Designing a minibinder against the flavoprotein NrdI

A loop phenylalanine, flanked by an aspartate, a leucine and a second phenylalanine, marked the binding site on this target, the class Ib ribonucleoside-diphosphate reductase assembly flavoprotein NrdI from Enterococcaceae. The structures here were computed, and each reported effect on binding likewise came from calculation rather than experiment.

Target sequence: MLIVYLTLTGNTRRFVKKLEMDSLEIDSMNPFVQVDQPFVLVAPTYDIEATECINDFIEHENNLEHLKGVIGGGNLNFGDLFVFTAKDLSKEYDSDLLYSFEYSGTDVDVQNIKDIIEKLD

Starting binder, 67 residues: RPRRFALPDEYFRVIMAAENPNGRQVPVVLDISTPRLLAHLLDDVAHSQREADRPPLILSIERRRRQ

Folding the sequences together gives this model.
Amino acid sequence: MLIVYLTLTGNTRRFVKKLEMDSLEIDSMNPFVQVDQPFVLVAPTYDIEATECINDFIEHENNLEHLKGVIGGGNLNFGDLFVFTAKDLSKEYDSDLLYSFEYSGTDVDVQNIKDIIEKLD
Amino acid sequence: RPRRFALPDEYFRVIMAAENPNGRQVPVVLDISTPRLLAHLLDDVAHSQREADRPPLILSIERRRRQ
Repeated sequence: MLIVYLTLTGNTRRFVKKLEMDSLEIDSMNPFVQVDQPFVLVAPTYDIEATECINDFIEHENNLEHLKGVIGGGNLNFGDLFVFTAKDLSKEYDSDLLYSFEYSGTDVDVQNIKDIIEKLD
Repeated sequence: RPRRFALPDEYFRVIMAAENPNGRQVPVVLDISTPRLLAHLLDDVAHSQREADRPPLILSIERRRRQ
């Protein structure tokens, strides 16, 4: 399983590195990369202008048919807006919201996500 | 086709030095629609600064008005 992610402040990158899985960081200046393999998307939580490169990536070529789920990074101080970017992506592409974590995640978050990803096959 | 939100008439432009995929610190421009979303960005930056070897750095925040 490939882990595709966007990071703006580095928190998402630090989380994804802890997974110790194959990963692809979306380049916000050039998101148009075809992956041709199953992937899970990890999205931070920001305005659509800052994260719309994720939509561009998912919609590029055949990437959407390989999307297996979405994971959201945020912080609970945001209340009702917690992980809204990932929730919006899940709704837009009809893809399951698999997990949510705060900042760069805990060791428990890492283990829970690894367990979830193992079961997606 | 799903619709994306446009920026409101008044917004915040943030210039931030952040690490790109190649590991270089580069300037990034972010247009943030509301004070609540700006606070979220700043909180995320503060957390990254506590954990990162090369943390992001806020260079400027300017309240702007669309033409």

In the starting model, the binder's helix ran from that phenylalanine, target F78, past target Y46 to the loop around target T9. Its strands reached target R13 and E49. Every mutation below was made in the binder, on the running best at the time.

L30F replaced a leucine in the second strand that only grazed target L8 and A50. It was a probable wash for predicted binding. F30 rested against target A50 and binder M16 picked up target L8, but the extra packing apparently counted for little.

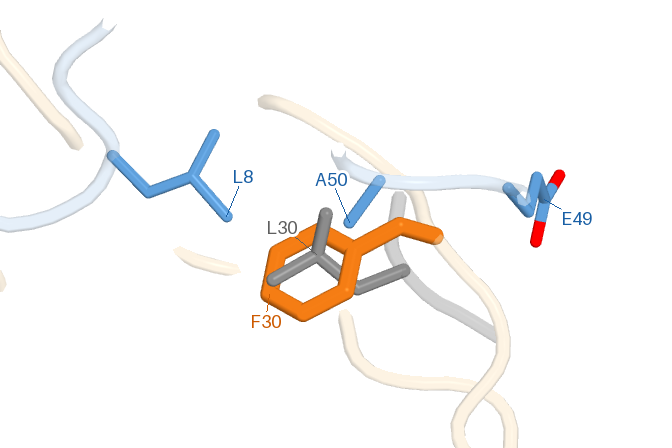
L30F beside target L8, E49 and A50, with the old side chain gray, the new one orange and target residues blue. The close-ups each come from a single predicted structure, whose polar contacts are dashed; the text counts only contacts that most of the models share.

N20E changed a first-strand asparagine at the edge of target R13 and E25. The computed outcome was negative for binding. E20 only brushed target R13, while binder E19 lost its salt bridge to that arginine. The added acid may have disturbed an existing pair without supplying its own.

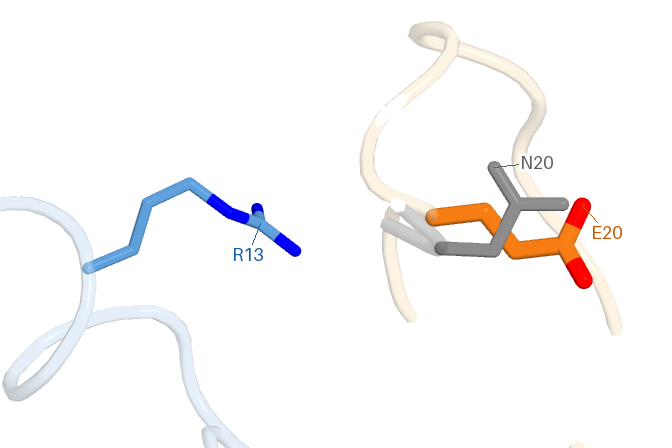
N20E with target R13.

D43A shortened a helix aspartate that hydrogen-bonded to target N75 and Y103 and packed against the latter. With it introduced, predicted affinity rose, and this variant became the running best. A43 made only glancing contact with either residue, while binder R1 and R4 gained packing on target I48 and F84, respectively. Stripping water from a carboxylate is costly, and the aspartate's hydrogen bonds may not have repaid that cost.

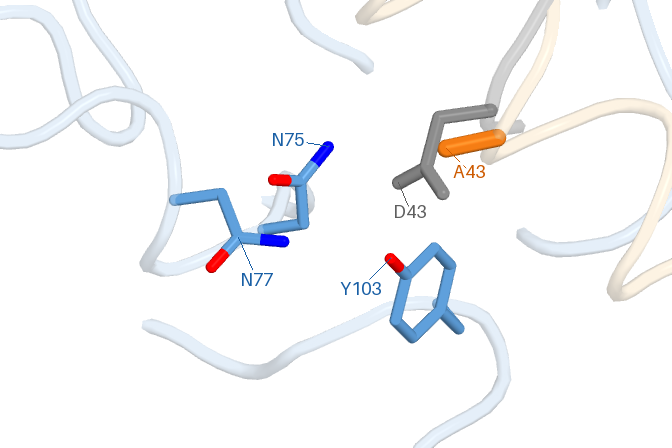
D43A with target N75, N77 and Y103.

P21K altered a loop proline lying against target E25 and D27. Predicted affinity came out flat. K21 kept the contact with target E25 and formed a salt bridge to D27, but binder R3 lost one to target E49, so the changes may have cancelled.

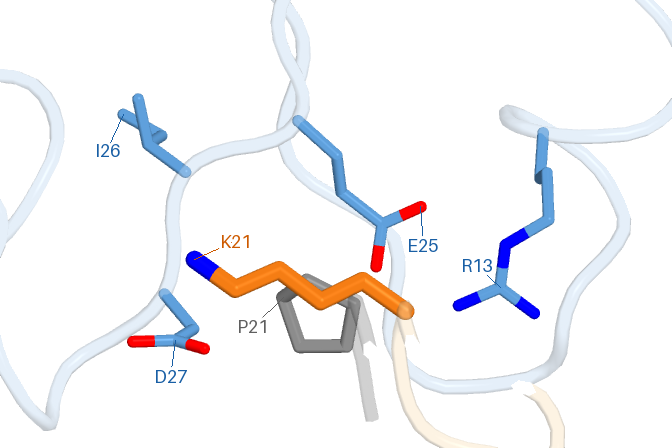
P21K with target R13, E25, I26 and D27.

A18S added a hydroxyl to a first-strand alanine just within reach of target L8. The change was affinity-neutral in the model. S18 hydrogen-bonded to the backbone of target L8, while binder S33 lost its backbone bond to target D47, perhaps an even trade.

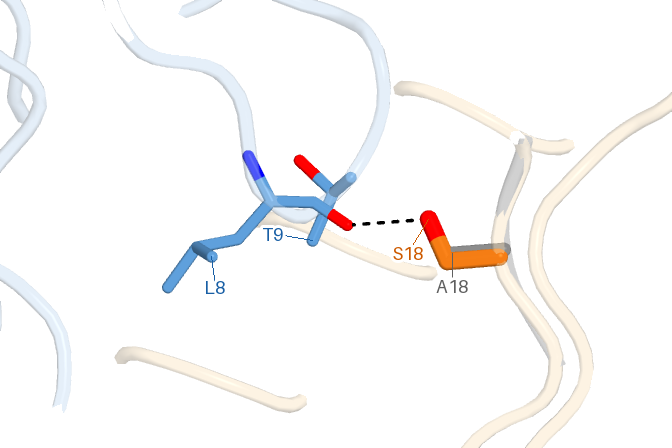
A18S with target L8 and T9.

R4L/F5W changed the N-terminal loop, where R4 packed against target F84 and paired with D88, and F5 lay on target L81 and F84. The variant was predicted to bind much like the running best. Neither new residue held a steady contact, which suggested that the old contacts were dispensable in this design.

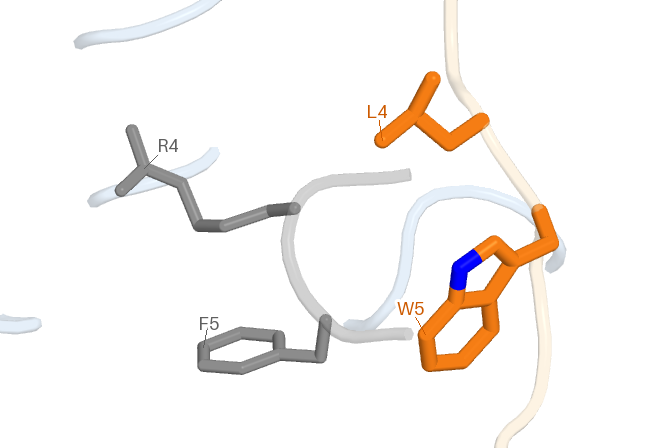
R4L/F5W, with the old binder laid onto the new pose and no target residue close enough to be drawn.

S48Q lengthened a helix serine that sat against target T9, hydrogen-bonding to its backbone and to target R14. It was a probable impairment of computed binding. Q48 kept those bonds and also reached target G10 and N11, while binder R1 and R4 lost packing. The larger side chain may have crowded the target loop and shifted the binder.

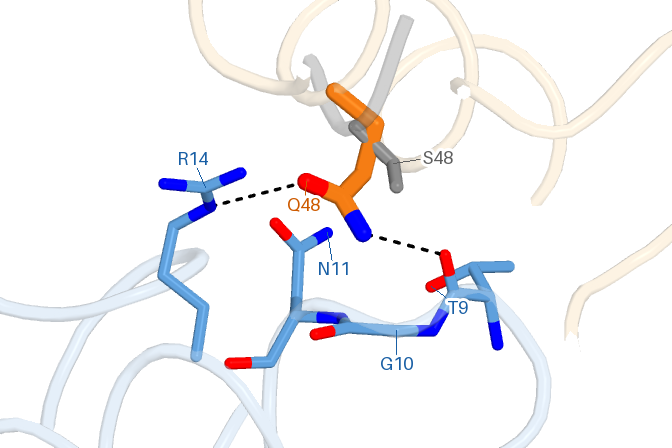
S48Q with target T9, G10, N11 and R14.

D31Y removed a second-strand aspartate close to the like charge of target E49. Computed against the running best, the outcome was flat for binding. Y31 packed against target E49, but binder R3 lost its salt bridge there. Relieving the repulsion did not appear to be enough.

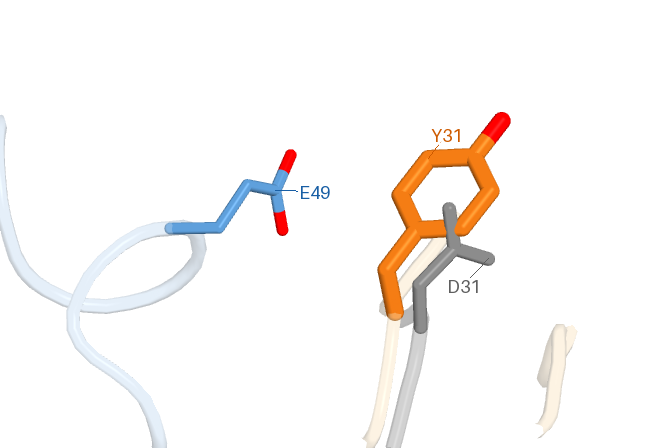
D31Y with target E49.

R4I again replaced the loop arginine that contacted target F84 and D88, this time alone. Predicted affinity held steady. I4 found no lasting partner and binder R1 and R3 rearranged their contacts, as might be expected of an adaptable tail.

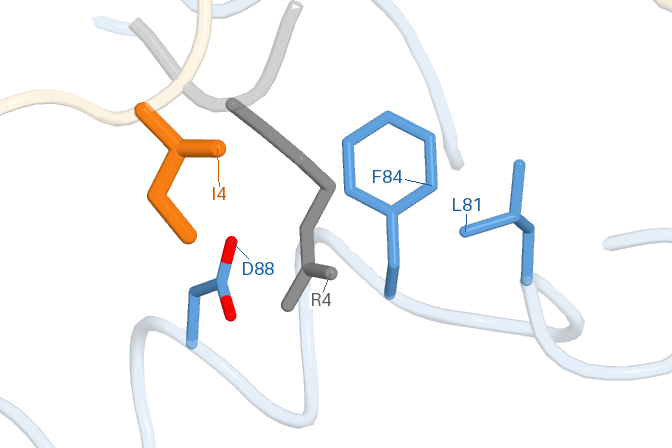
R4I with target L81, F84 and D88.

E19K/A52F reversed the charge of a strand glutamate, which had a salt bridge and a backbone hydrogen bond to target R13, and enlarged a loop alanine that skimmed target R14. Predicted affinity went down. K19 kept only the backbone bond, and F52 pressed against target G10 and R14. Either the lysine facing an arginine or the added bulk could have been responsible.

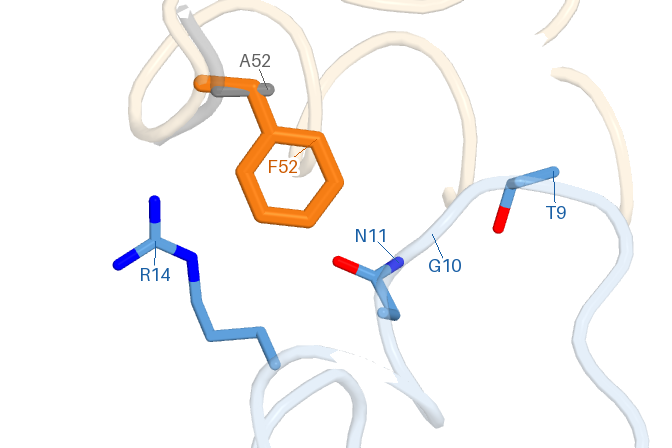
A52F with target T9, G10, N11 and R14.

L30Y returned to the strand leucine near target L8 and A50. In the modelled complex, it was an affinity-neutral change. Y30 packed against target Y46, E49 and A50 and hydrogen-bonded to the backbone of D47. Binder S33 lost both of its bonds to target D47, so the tyrosine seemed to exchange contacts more than add them.

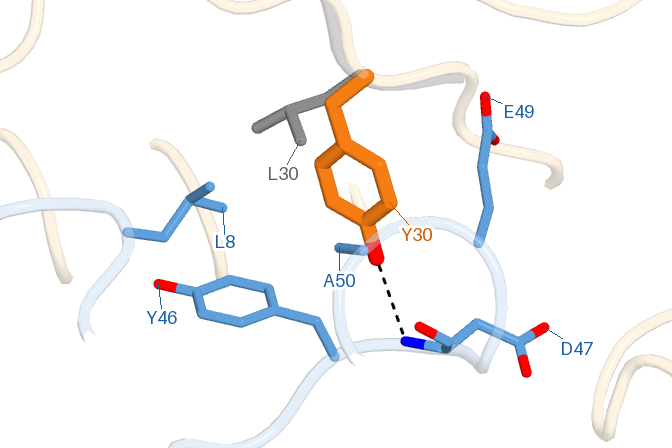
L30Y with target L8, Y46, D47, E49 and A50.

L30V/L41F shrank that same leucine and enlarged a helix leucine resting on target Y46. The variant was expected to bind about as tightly as the running best. V30 packed against target L8, and F41 against target T9 and Y46. This patch appeared to tolerate hydrophobic side chains of different sizes.

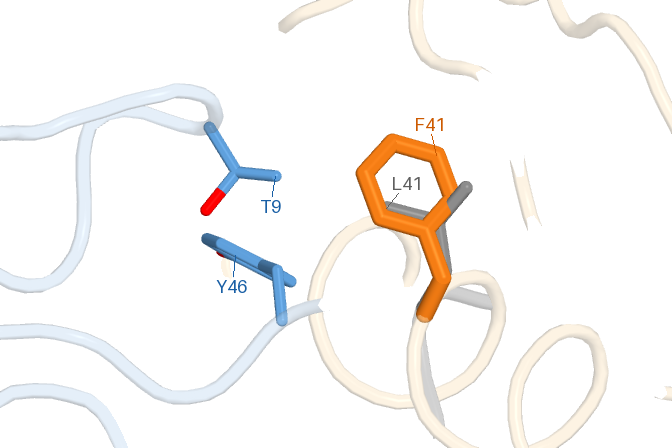
L41F with target T9 and Y46.

P2Y/D31K replaced a tail proline that grazed target I48 and the strand aspartate beside target E49. The pair was a probable improvement in predicted binding and joined D43A in the running best. Y2 packed against target D88, K31 packed against target E49, and binder R66 gained a salt bridge to that glutamate. Positive charge plausibly suited this acidic spot better than the neutral tyrosine had, but neither mutation was tried alone, so the credit could not be divided.

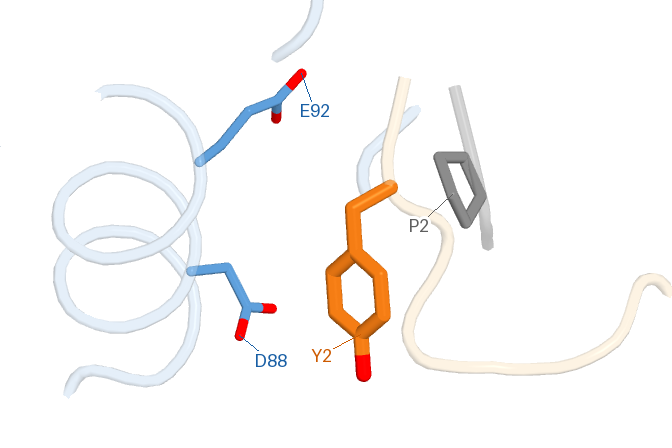
P2Y with target D88 and E92.

F5W/R36A changed the tail phenylalanine on target L81 and F84 together with a helix arginine. That arginine packed against target F78 and L81, hydrogen-bonded to the F78 backbone and formed a salt bridge with D80. The computed result was negative for binding. W5 had no stable contact, and A36 hardly reached target F78. Since F5W had been tolerated in an earlier pair, losing the arginine was the likelier cause, though this was not isolated.

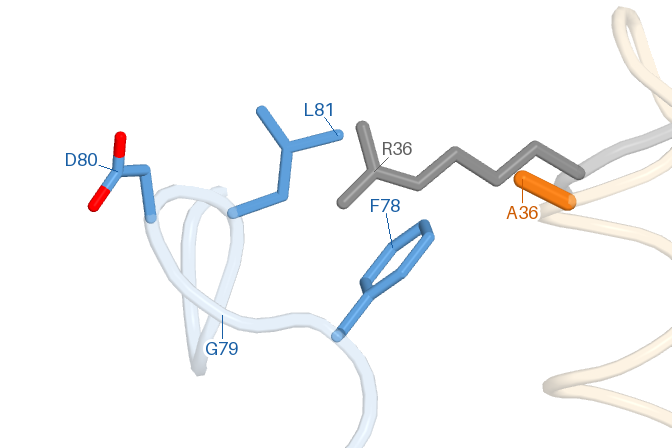
R36A with target F78, G79, D80 and L81.

I32R/A52W changed a strand isoleucine with no steady target contact and the loop alanine near target R14. With both introduced, predicted affinity fell sharply. R32 paired with target D47 and W52 lay against target R14, while binder R66 lost its bridge to target E49. The contacts did not explain so large a drop. The isoleucine may have supported the binder's fold, or the tryptophan may have been too bulky.

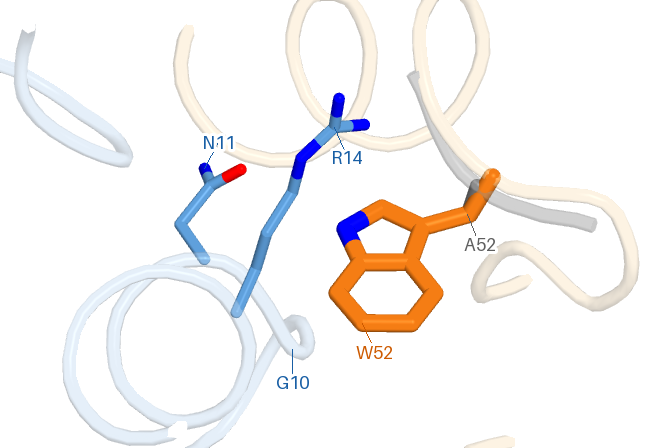
A52W with target G10, N11 and R14.

A6R/R36E changed a loop alanine with no regular target partner and the helix arginine that engaged target F78, D80 and L81. Predicted affinity went down. R6 found no steady partner either, E36 only skimmed target F78, and binder R1 lost contacts with target E52 and N55. As with alanine, the arginine's interactions were gone, and the glutamate may also have been repelled by target D80.

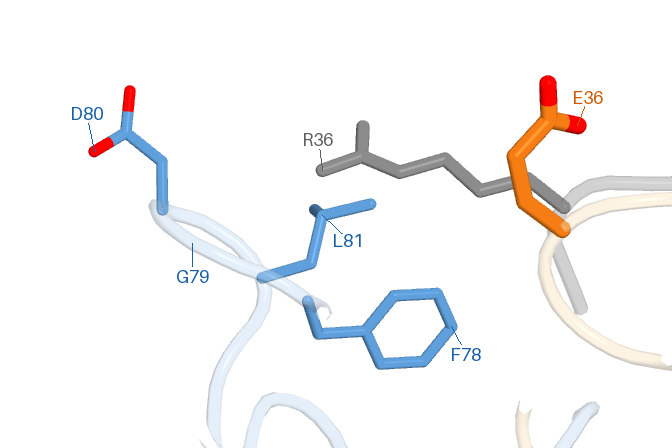
R36E with target F78, G79, D80 and L81.

The best design overall was P2Y/D31K/D43A, whose predicted binding was far better than the starting binder's and whose interface was modelled with confidence.

Final sequence: RYRRFALPDEYFRVIMAAENPNGRQVPVVLKISTPRLLAHLLADVAHSQREADRPPLILSIERRRRQ

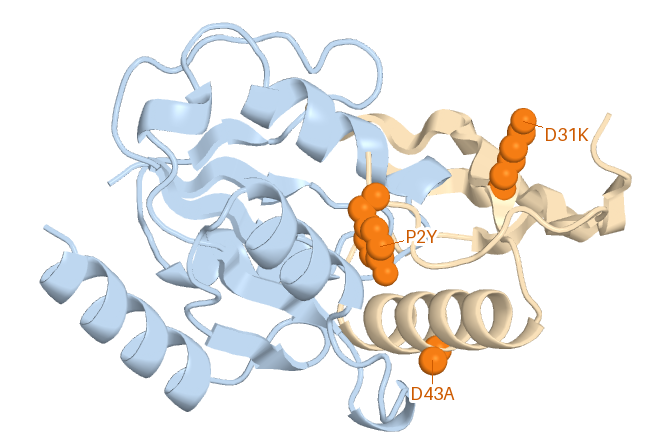
The final complex, with the target pale blue, the binder pale orange and the side chains changed from the start as orange spheres.

The predictions favored a binder anchored by its helix. Arginine at binder position 36 combined packing, hydrogen bonding and charge pairing at target F78, D80 and L81, and both variants lacking it did worse, although each had a second mutation. Alanine was preferred to aspartate at 43, and serine to glutamine at 48. Binder L37 and H40 on target F78, D44 bonded to target T9, N11 and Y46, and E51 paired with target R14 persisted from start to finish but were never varied.

Outside the helix, the models favored tyrosine at binder position 2 together with lysine at 31, with binder R1 and R66 also meeting acidic target residues. Positions 4, 18, 21, 30 and 41 tolerated the substitutions tried. The predictions argued against glutamate at 20 and, less certainly because they came in pairs, lysine at 19, arginine at 32 and large aromatics at 52. Extra contacts alone were a poor guide to predicted affinity.